Changing a minibinder against an anti-sigma factor antagonist

The target was the anti-sigma factor antagonist from a Hydrogenedentes bacterium: MSDKPLVSFDVRGAITVGQIEAGSVLDAMNVSQFGAQVGDYVKRNPGLRLLLDFGRVEYLSSAVLTELLRINQACKADGGDLKLCSLNKDIAKVFEITNLDKLFTIYSAPADEAVIKYARSLTIEAEETAWSHVQKDV

The starting binder was: SSEELRRRLRRLVREIRRAGRRIERNGLQDELIERFARELEEAERVIRELTGVEKPEAFPSALAAQ

In silico complex, binder last:
């Protein structure tokens, strides 16, 4: 299994989906490789609007939570954003308890549905900006 | 003892929440992320001692119990 990446990236319009392929466990032994793979992708794609899909993740370690904060930091530094989806019930509770649910937008839906919601949020922002611009011209 | 570890875990959960709120208020600064990470690592260590489980599956359930 050494030749398979921990994350695979799929560009879906304005949104890029990062499918976590690390099996059911994302832990301290593979978190460094996970962070490097995502971090390298973020560097190559300034302004990246990333959706990380946890649908195959059953367990994670505390190191993963820290790495998610680092990835979020990197995305924001380049004008991008990071959103999460498909957290299982136990992982979602960890986010709530730690206040991480206030730092990330988390969709409870599977990735296909979450991408649609993400894309709609960008459309709404664009329409609001355009409306604001029209008001200035009046 | 088990009671002492549970008291420590409850204190750590409070510290972790505070650290998360600092990041929310002040942004994703390196120092704040590092502090959050240290508190999480300590909580994970305490949970491992309480439960005897090496796998991270005990981490969410033990935190939720606080």
């Amino acid at each position: 299994m050494s030749d398979k990446p921990l994350v695979s990236f799929d560009v879906r319009g304005a949104i890029t989906v990062g499918q976590i392929e690390a099996g059911s466990v994302l832990d301290a032994m593979n978190v460094s490789q996970f962070g490097a793979q995502v971090g390298d992708y973020v560097k190559r794609n300034p302004g990246l609007r990333l959706l990380l899909d946890f649908g195959r993740v059953e367990y994670l370690s505390s190191a993963v939570l820290t790495e998610l904060l680092r990835i979020n930091q990197a995305c924001k530094a380049d004008g991008g954003d990071l959103k999460l989806c498909s957290l299982n019930k136990d992982i979602a509770k960890v986010f709530e308890i730690t206040n991480l649910d206030k730092l990330f937008t988390i969709y409870s839906a599977p990735a296909d549905e979450a991408v649609i919601k993400y894309a709609r949020s960008l459309t709404i922002e664009a329409e609001e900006t355009a409306w604001s611009h029209v008001q200035k011209d009046v | 003892s088990s009671e002492e570890l549970r008291r420590r875990l409850r204190r750590l959960v409070r510290e972790i929440r505070r650290a998360g709120r600092r990041i929310e208020r002040n942004g994703l600064q390196d120092e704040l992320i590092e502090r959050f990470a240290r508190e999480l690592e300590e909580a994970e260590r305490v949970i491992r001692e309480l439960t005897g489980v090496e796998k991270p599956e005990a981490f969410p359930s033990a935190l939720a119990a606080q």

None of these binders was made or assayed, so every structure and binding effect described is a prediction.

Variant 1. The starting design was the first parent, and a parent was replaced only when a variant outranked it. I33R changed an isoleucine in the binder's second helix that lay against target L69, R70 and Q73. The variant ranked worse. The arginine lost that packing and sat near target R70, where the like charges probably repelled each other.

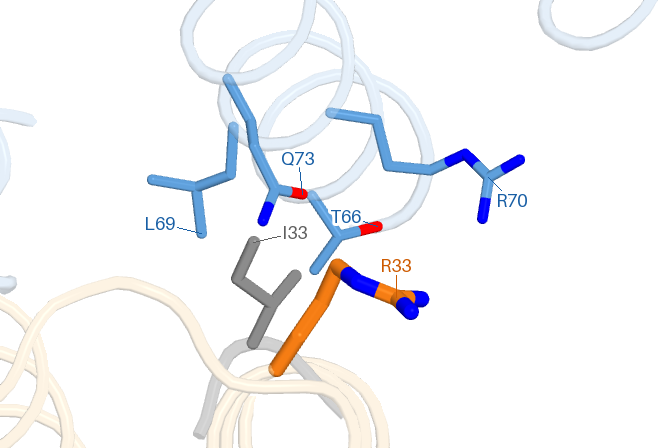
I33R near target T66, L69, R70 and Q73, with the old side chain in gray, the new one in orange and target residues in blue. These views use one predicted model apiece and draw its polar contacts as dashes; the text follows the consensus of the predictions, so the two can differ.

Variant 2. A37Y replaced a second-helix alanine that rested on target T66. This change was expected to hurt binding badly. The tyrosine still met T66, so the contacts alone did not explain the drop, though the ring may have been too large for the space.

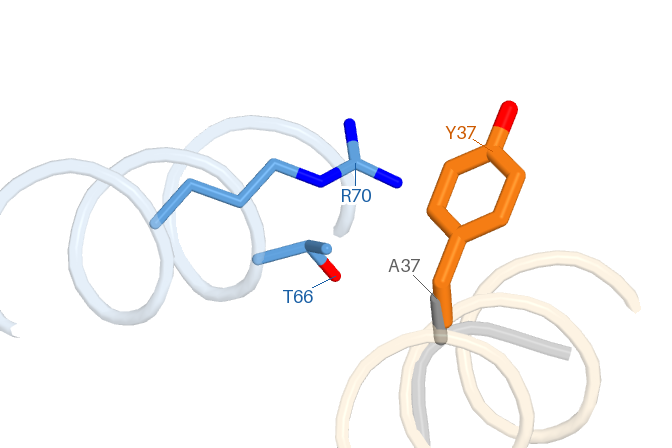
A37Y beside target T66 and R70.

Variant 3. L28S altered the loop between the binder's first two helices, where leucine leaned on target N72 and Q73 and hydrogen-bonded to Q73 through its backbone. It ranked worse. Serine kept the Q73 interactions but no longer reached N72, suggesting that the leucine side chain supplied useful packing.

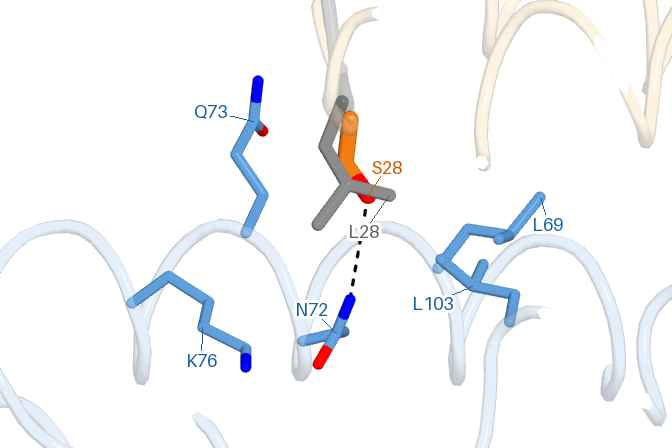
L28S with target L69, N72, Q73 and K76.

Variant 4. D30S changed a second-helix aspartate that hydrogen-bonded to target Q73. The ranking hardly moved, and the parent stayed. Serine also bonded to Q73, so a small polar group seemed sufficient here without the charge.

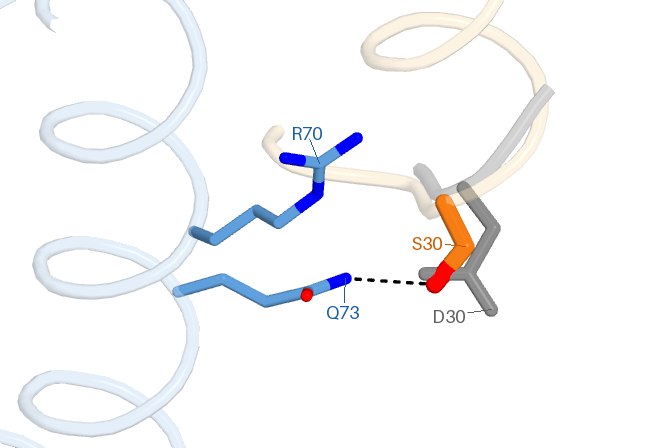
D30S next to target R70 and Q73.

Variant 5. Q29S shortened a loop glutamine that only grazed target Q73. The variant ranked far worse. Serine was just as marginal to the interface, and the contacts offered no explanation for so large an effect.

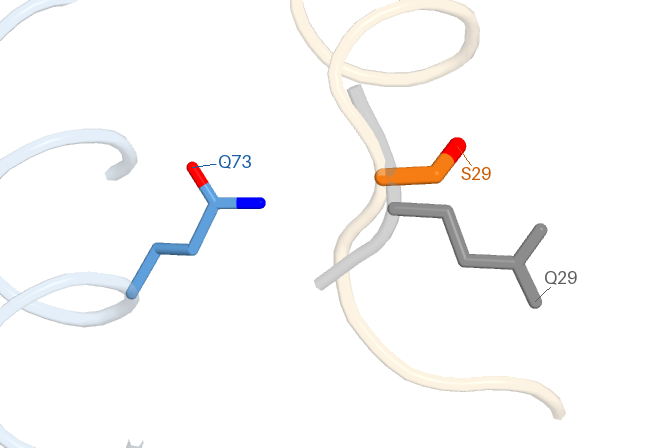
Q29S alongside target Q73.

Variant 6. E24K reversed the charge of a first-helix glutamate that hydrogen-bonded to target N99 and lay against K102 and L103. It was expected to make little difference and was not kept. Lysine retained the packing and bonded to the backbone of target K102, while binder R17 picked up a bond to N99, perhaps compensating for the one lost.

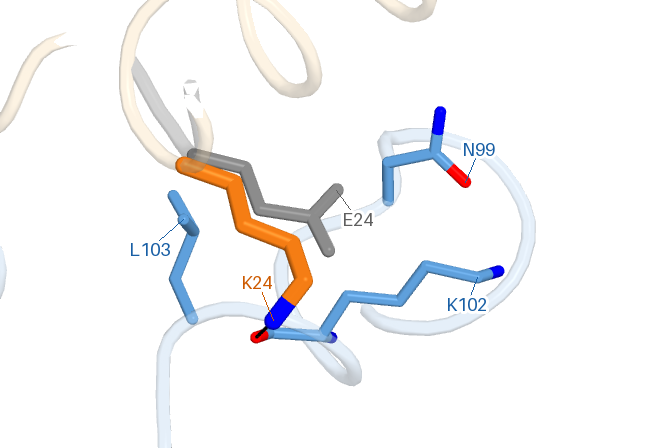
E24K among target N99, K102 and L103.

Variant 7. L28D put an acid in place of the loop leucine that touched target N72 and Q73. The change was expected to hurt. Aspartate kept the Q73 interactions and hydrogen-bonded to N72 instead of packing against it. As with serine, a short polar side chain appeared to be a poor substitute for leucine's nonpolar bulk.

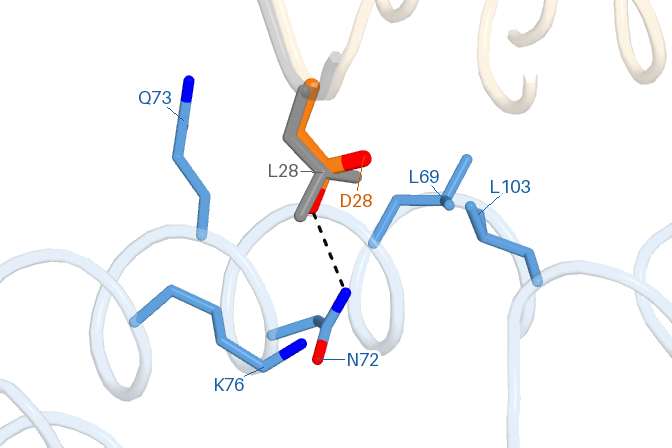
L28D near target L69, N72, Q73 and K76.

Variant 8. L40A trimmed a second-helix leucine that contacted target L65. This variant ranked better and became the parent. Alanine itself only brushed target S62, but binder F36 now reached target L65, binder E44 met target S61, and binder R21 met target N99. Removing bulk may have let the surrounding residues settle closer.

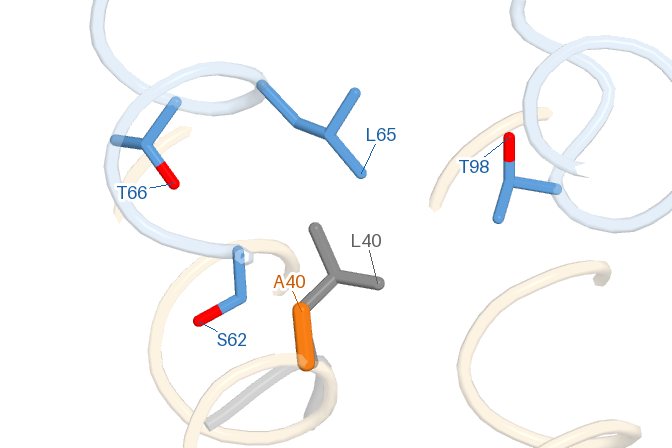
L40A with target S62, L65, T66 and T98.

Variant 9. E41D+P56A changed a second-helix glutamate that scarcely reached target S62 and a third-helix proline that sat on target V25 and D27. The pair was expected to help, and both changes were carried forward. D41 hydrogen-bonded to target S62, A56 lay against target S61, and binder F59 gained contact with target L60. A closer fit along this stretch was a plausible reason, although neither change was tried alone.

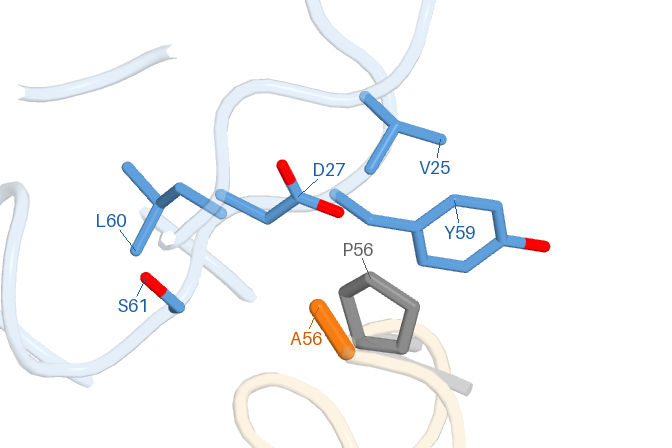
P56A amid target V25, D27, Y59, L60 and S61.

Variant 10. R21N+I33R replaced the first-helix arginine resting on target N99 and the isoleucine covering target L69 and Q73. It ranked far worse, and the binder could not be placed reliably on the target. I33R had already been unfavorable alone, so repulsion from target R70 may have contributed, but the share due to R21N remained unknown.

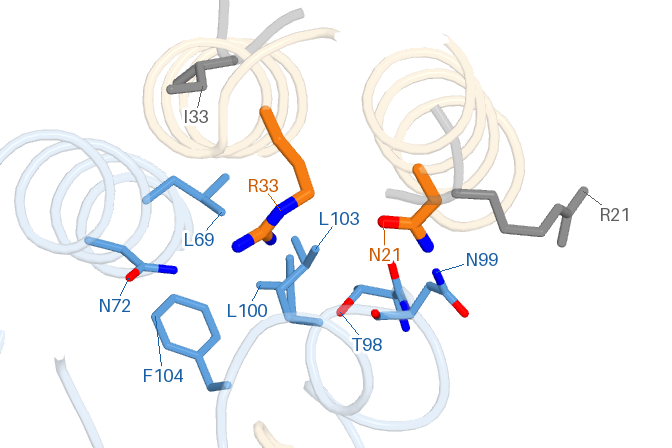
R21N+I33R overlaid on the parent's pose, with target L69, N72, T98 and N99.

Variant 11. R21H+Q29T exchanged the same arginine on target N99, along with the loop glutamine at the edge of target Q73. Together they were expected to hurt. Histidine made little contact with N99, binder E24 lost its bond to that residue, and threonine remained peripheral. Looser packing at N99 was one possible cause, but binder position 29 had also been sensitive by itself.

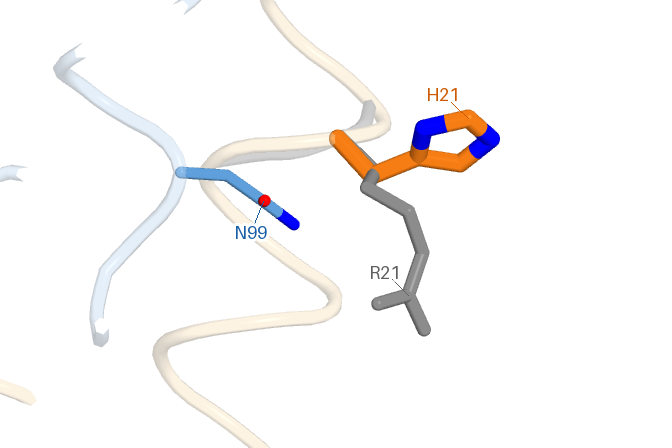
R21H beside target N99.

Variant 12. P60T replaced a third-helix proline that only skimmed target Y59, L60, D90, I91 and V94. The variant ranked better and took over as parent. Threonine packed against target Y59 and D90 and hydrogen-bonded to the backbone of target L60, while binder A56 gained contact with Y59 and L60. Proline cannot donate a hydrogen bond, so threonine probably suited this target loop better.

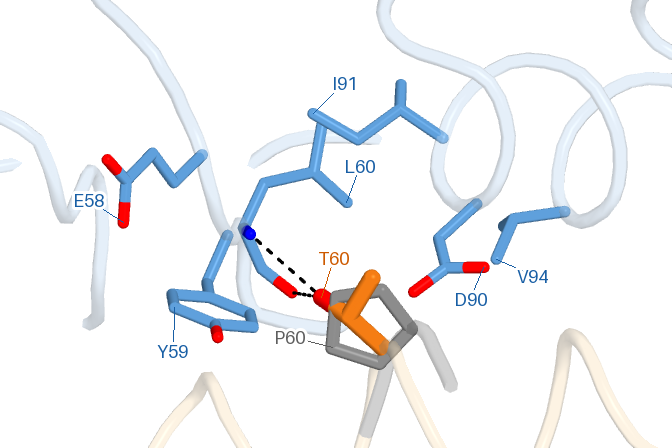
P60T surrounded by target Y59, L60, D90, I91 and V94.

Variant 13. F36L+E44D shrank two second-helix residues. The phenylalanine had spanned target L65, L69, T98 and L100, and the glutamate had touched target S61 and hydrogen-bonded to S62. The combination ranked worse. Leucine held on only to L69, whereas aspartate kept the S62 bonds but lost S61. Reduced hydrophobic packing seemed the likelier cause, though the changes were not separated.

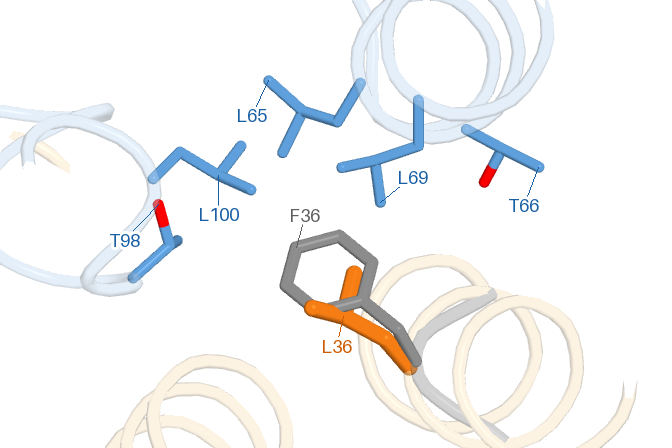
F36L facing target L65, L69, T98 and L100.

Variant 14. D41L put a nonpolar side chain where aspartate had hydrogen-bonded to target S62. It ranked about level with the parent, which was retained. Leucine lost the bond and hardly touched S62, suggesting that this bond was dispensable and might not explain the earlier gain from E41D+P56A.

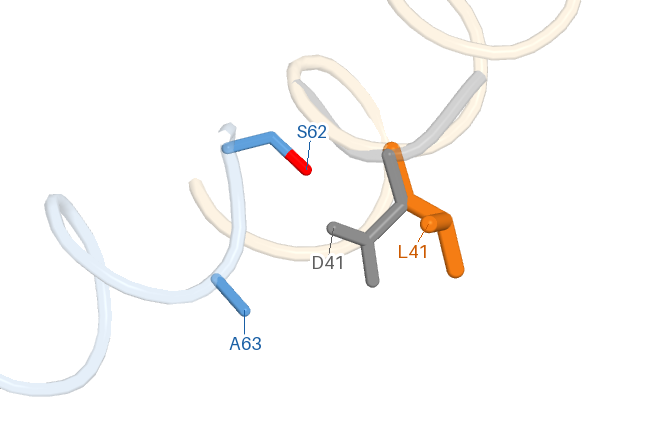
D41L near target S62 and A63.

Variant 15. T60F replaced the threonine that met target Y59 and D90 and bonded to the backbone of target L60. The change was expected to hurt. Phenylalanine gave up those interactions and lay against target L60, S61, I91 and V94, while packing by binder I23, E44 and A56 thinned. The added nonpolar surface apparently did not repay the lost bond and altered fit.

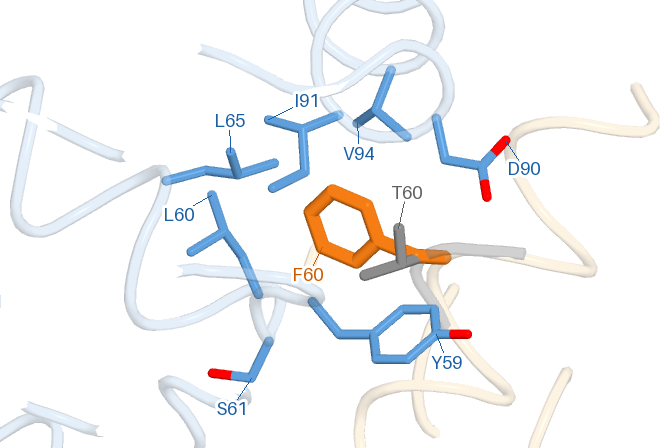
T60F with target Y59, L60, S61, D90, I91 and V94.

Variant 16. G20T+I33V changed a first-helix glycine lying loosely by target T98, N99 and L103, and the isoleucine on target L69 and Q73. The ranking was essentially unchanged, so neither was adopted. Threonine bonded to the backbone of target T98 and contacted N99, L100 and L103. Valine made only faint contact, however, and binder E34 lost a salt bridge to target R70. The gains and losses may have cancelled.

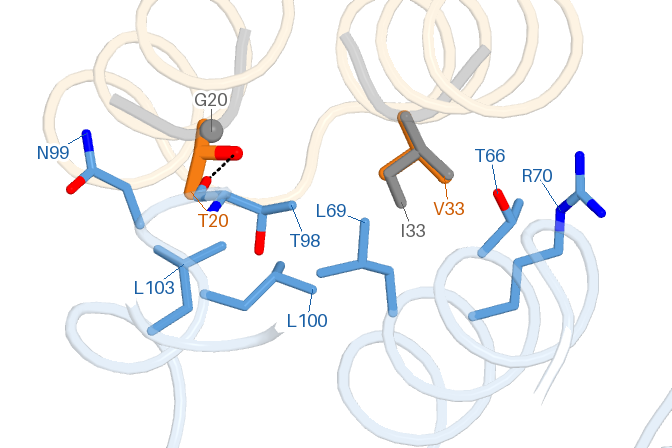
G20T+I33V opposite target L69, R70, T98, N99, L100 and L103.

Variant 17. I16T swapped a first-helix isoleucine that rested on target T98 for a smaller, more polar residue. It ranked far worse, with no trustworthy model of the complex from which to read contacts. The isoleucine may have supported the interface, the binder's own helix packing, or both.

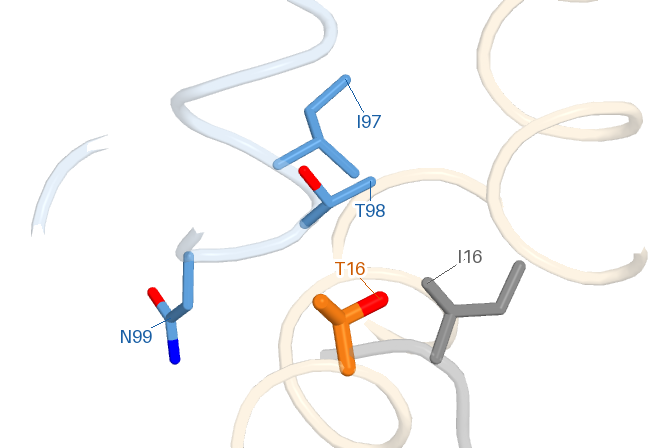
I16T by target I97, T98 and N99.

Variant 18. E24P+L63W replaced the glutamate that engaged target N99, K102 and L103, and a third-helix leucine touching target V94. The pair was expected to hurt severely, and the binder's placement became uncertain. Proline could have disrupted the first helix, or tryptophan could have crowded V94, but neither could be singled out.

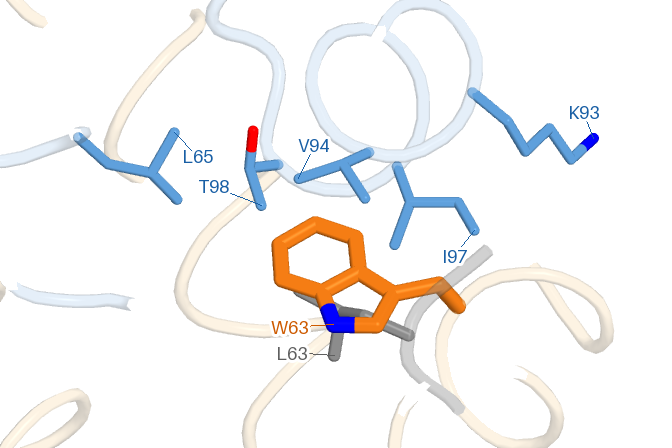
L63W superimposed on the parent's pose, with target K93, V94, I97 and T98.

The best design was variant 12, which carried L40A+E41D+P56A+P60T, ranked far better than the start and had a confidently predicted interface: SSEELRRRLRRLVREIRRAGRRIERNGLQDELIERFAREADEAERVIRELTGVEKAEAFTSALAAQ

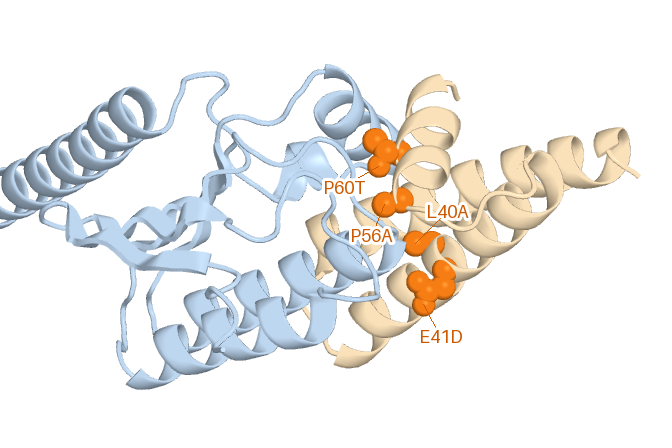
The whole final complex, with the target in pale blue, the binder in pale orange and the side chains changed from the start as orange spheres.

The predictions favored a binder that covered the target surface around L65, L69, T98 and L100 with nonpolar side chains, here I16, I33 and the aromatic F36, while L28 lay against target N72 and Q73. Along target Y59 to S62, they favored a close fit with hydrogen bonds, supplied by binder E44 and the small polar T60, with A56 and F59 packing alongside. Alanine was preferred to the larger residues compared at binder positions 37 and 40, whereas positions 24, 30 and 41 each tolerated a quite different side chain. The predictions argued against a positive charge at binder position 33 beside target R70, short polar residues at 16 or 28, an aromatic ring at 37 or 60, and shortening Q29, however little it appeared to touch.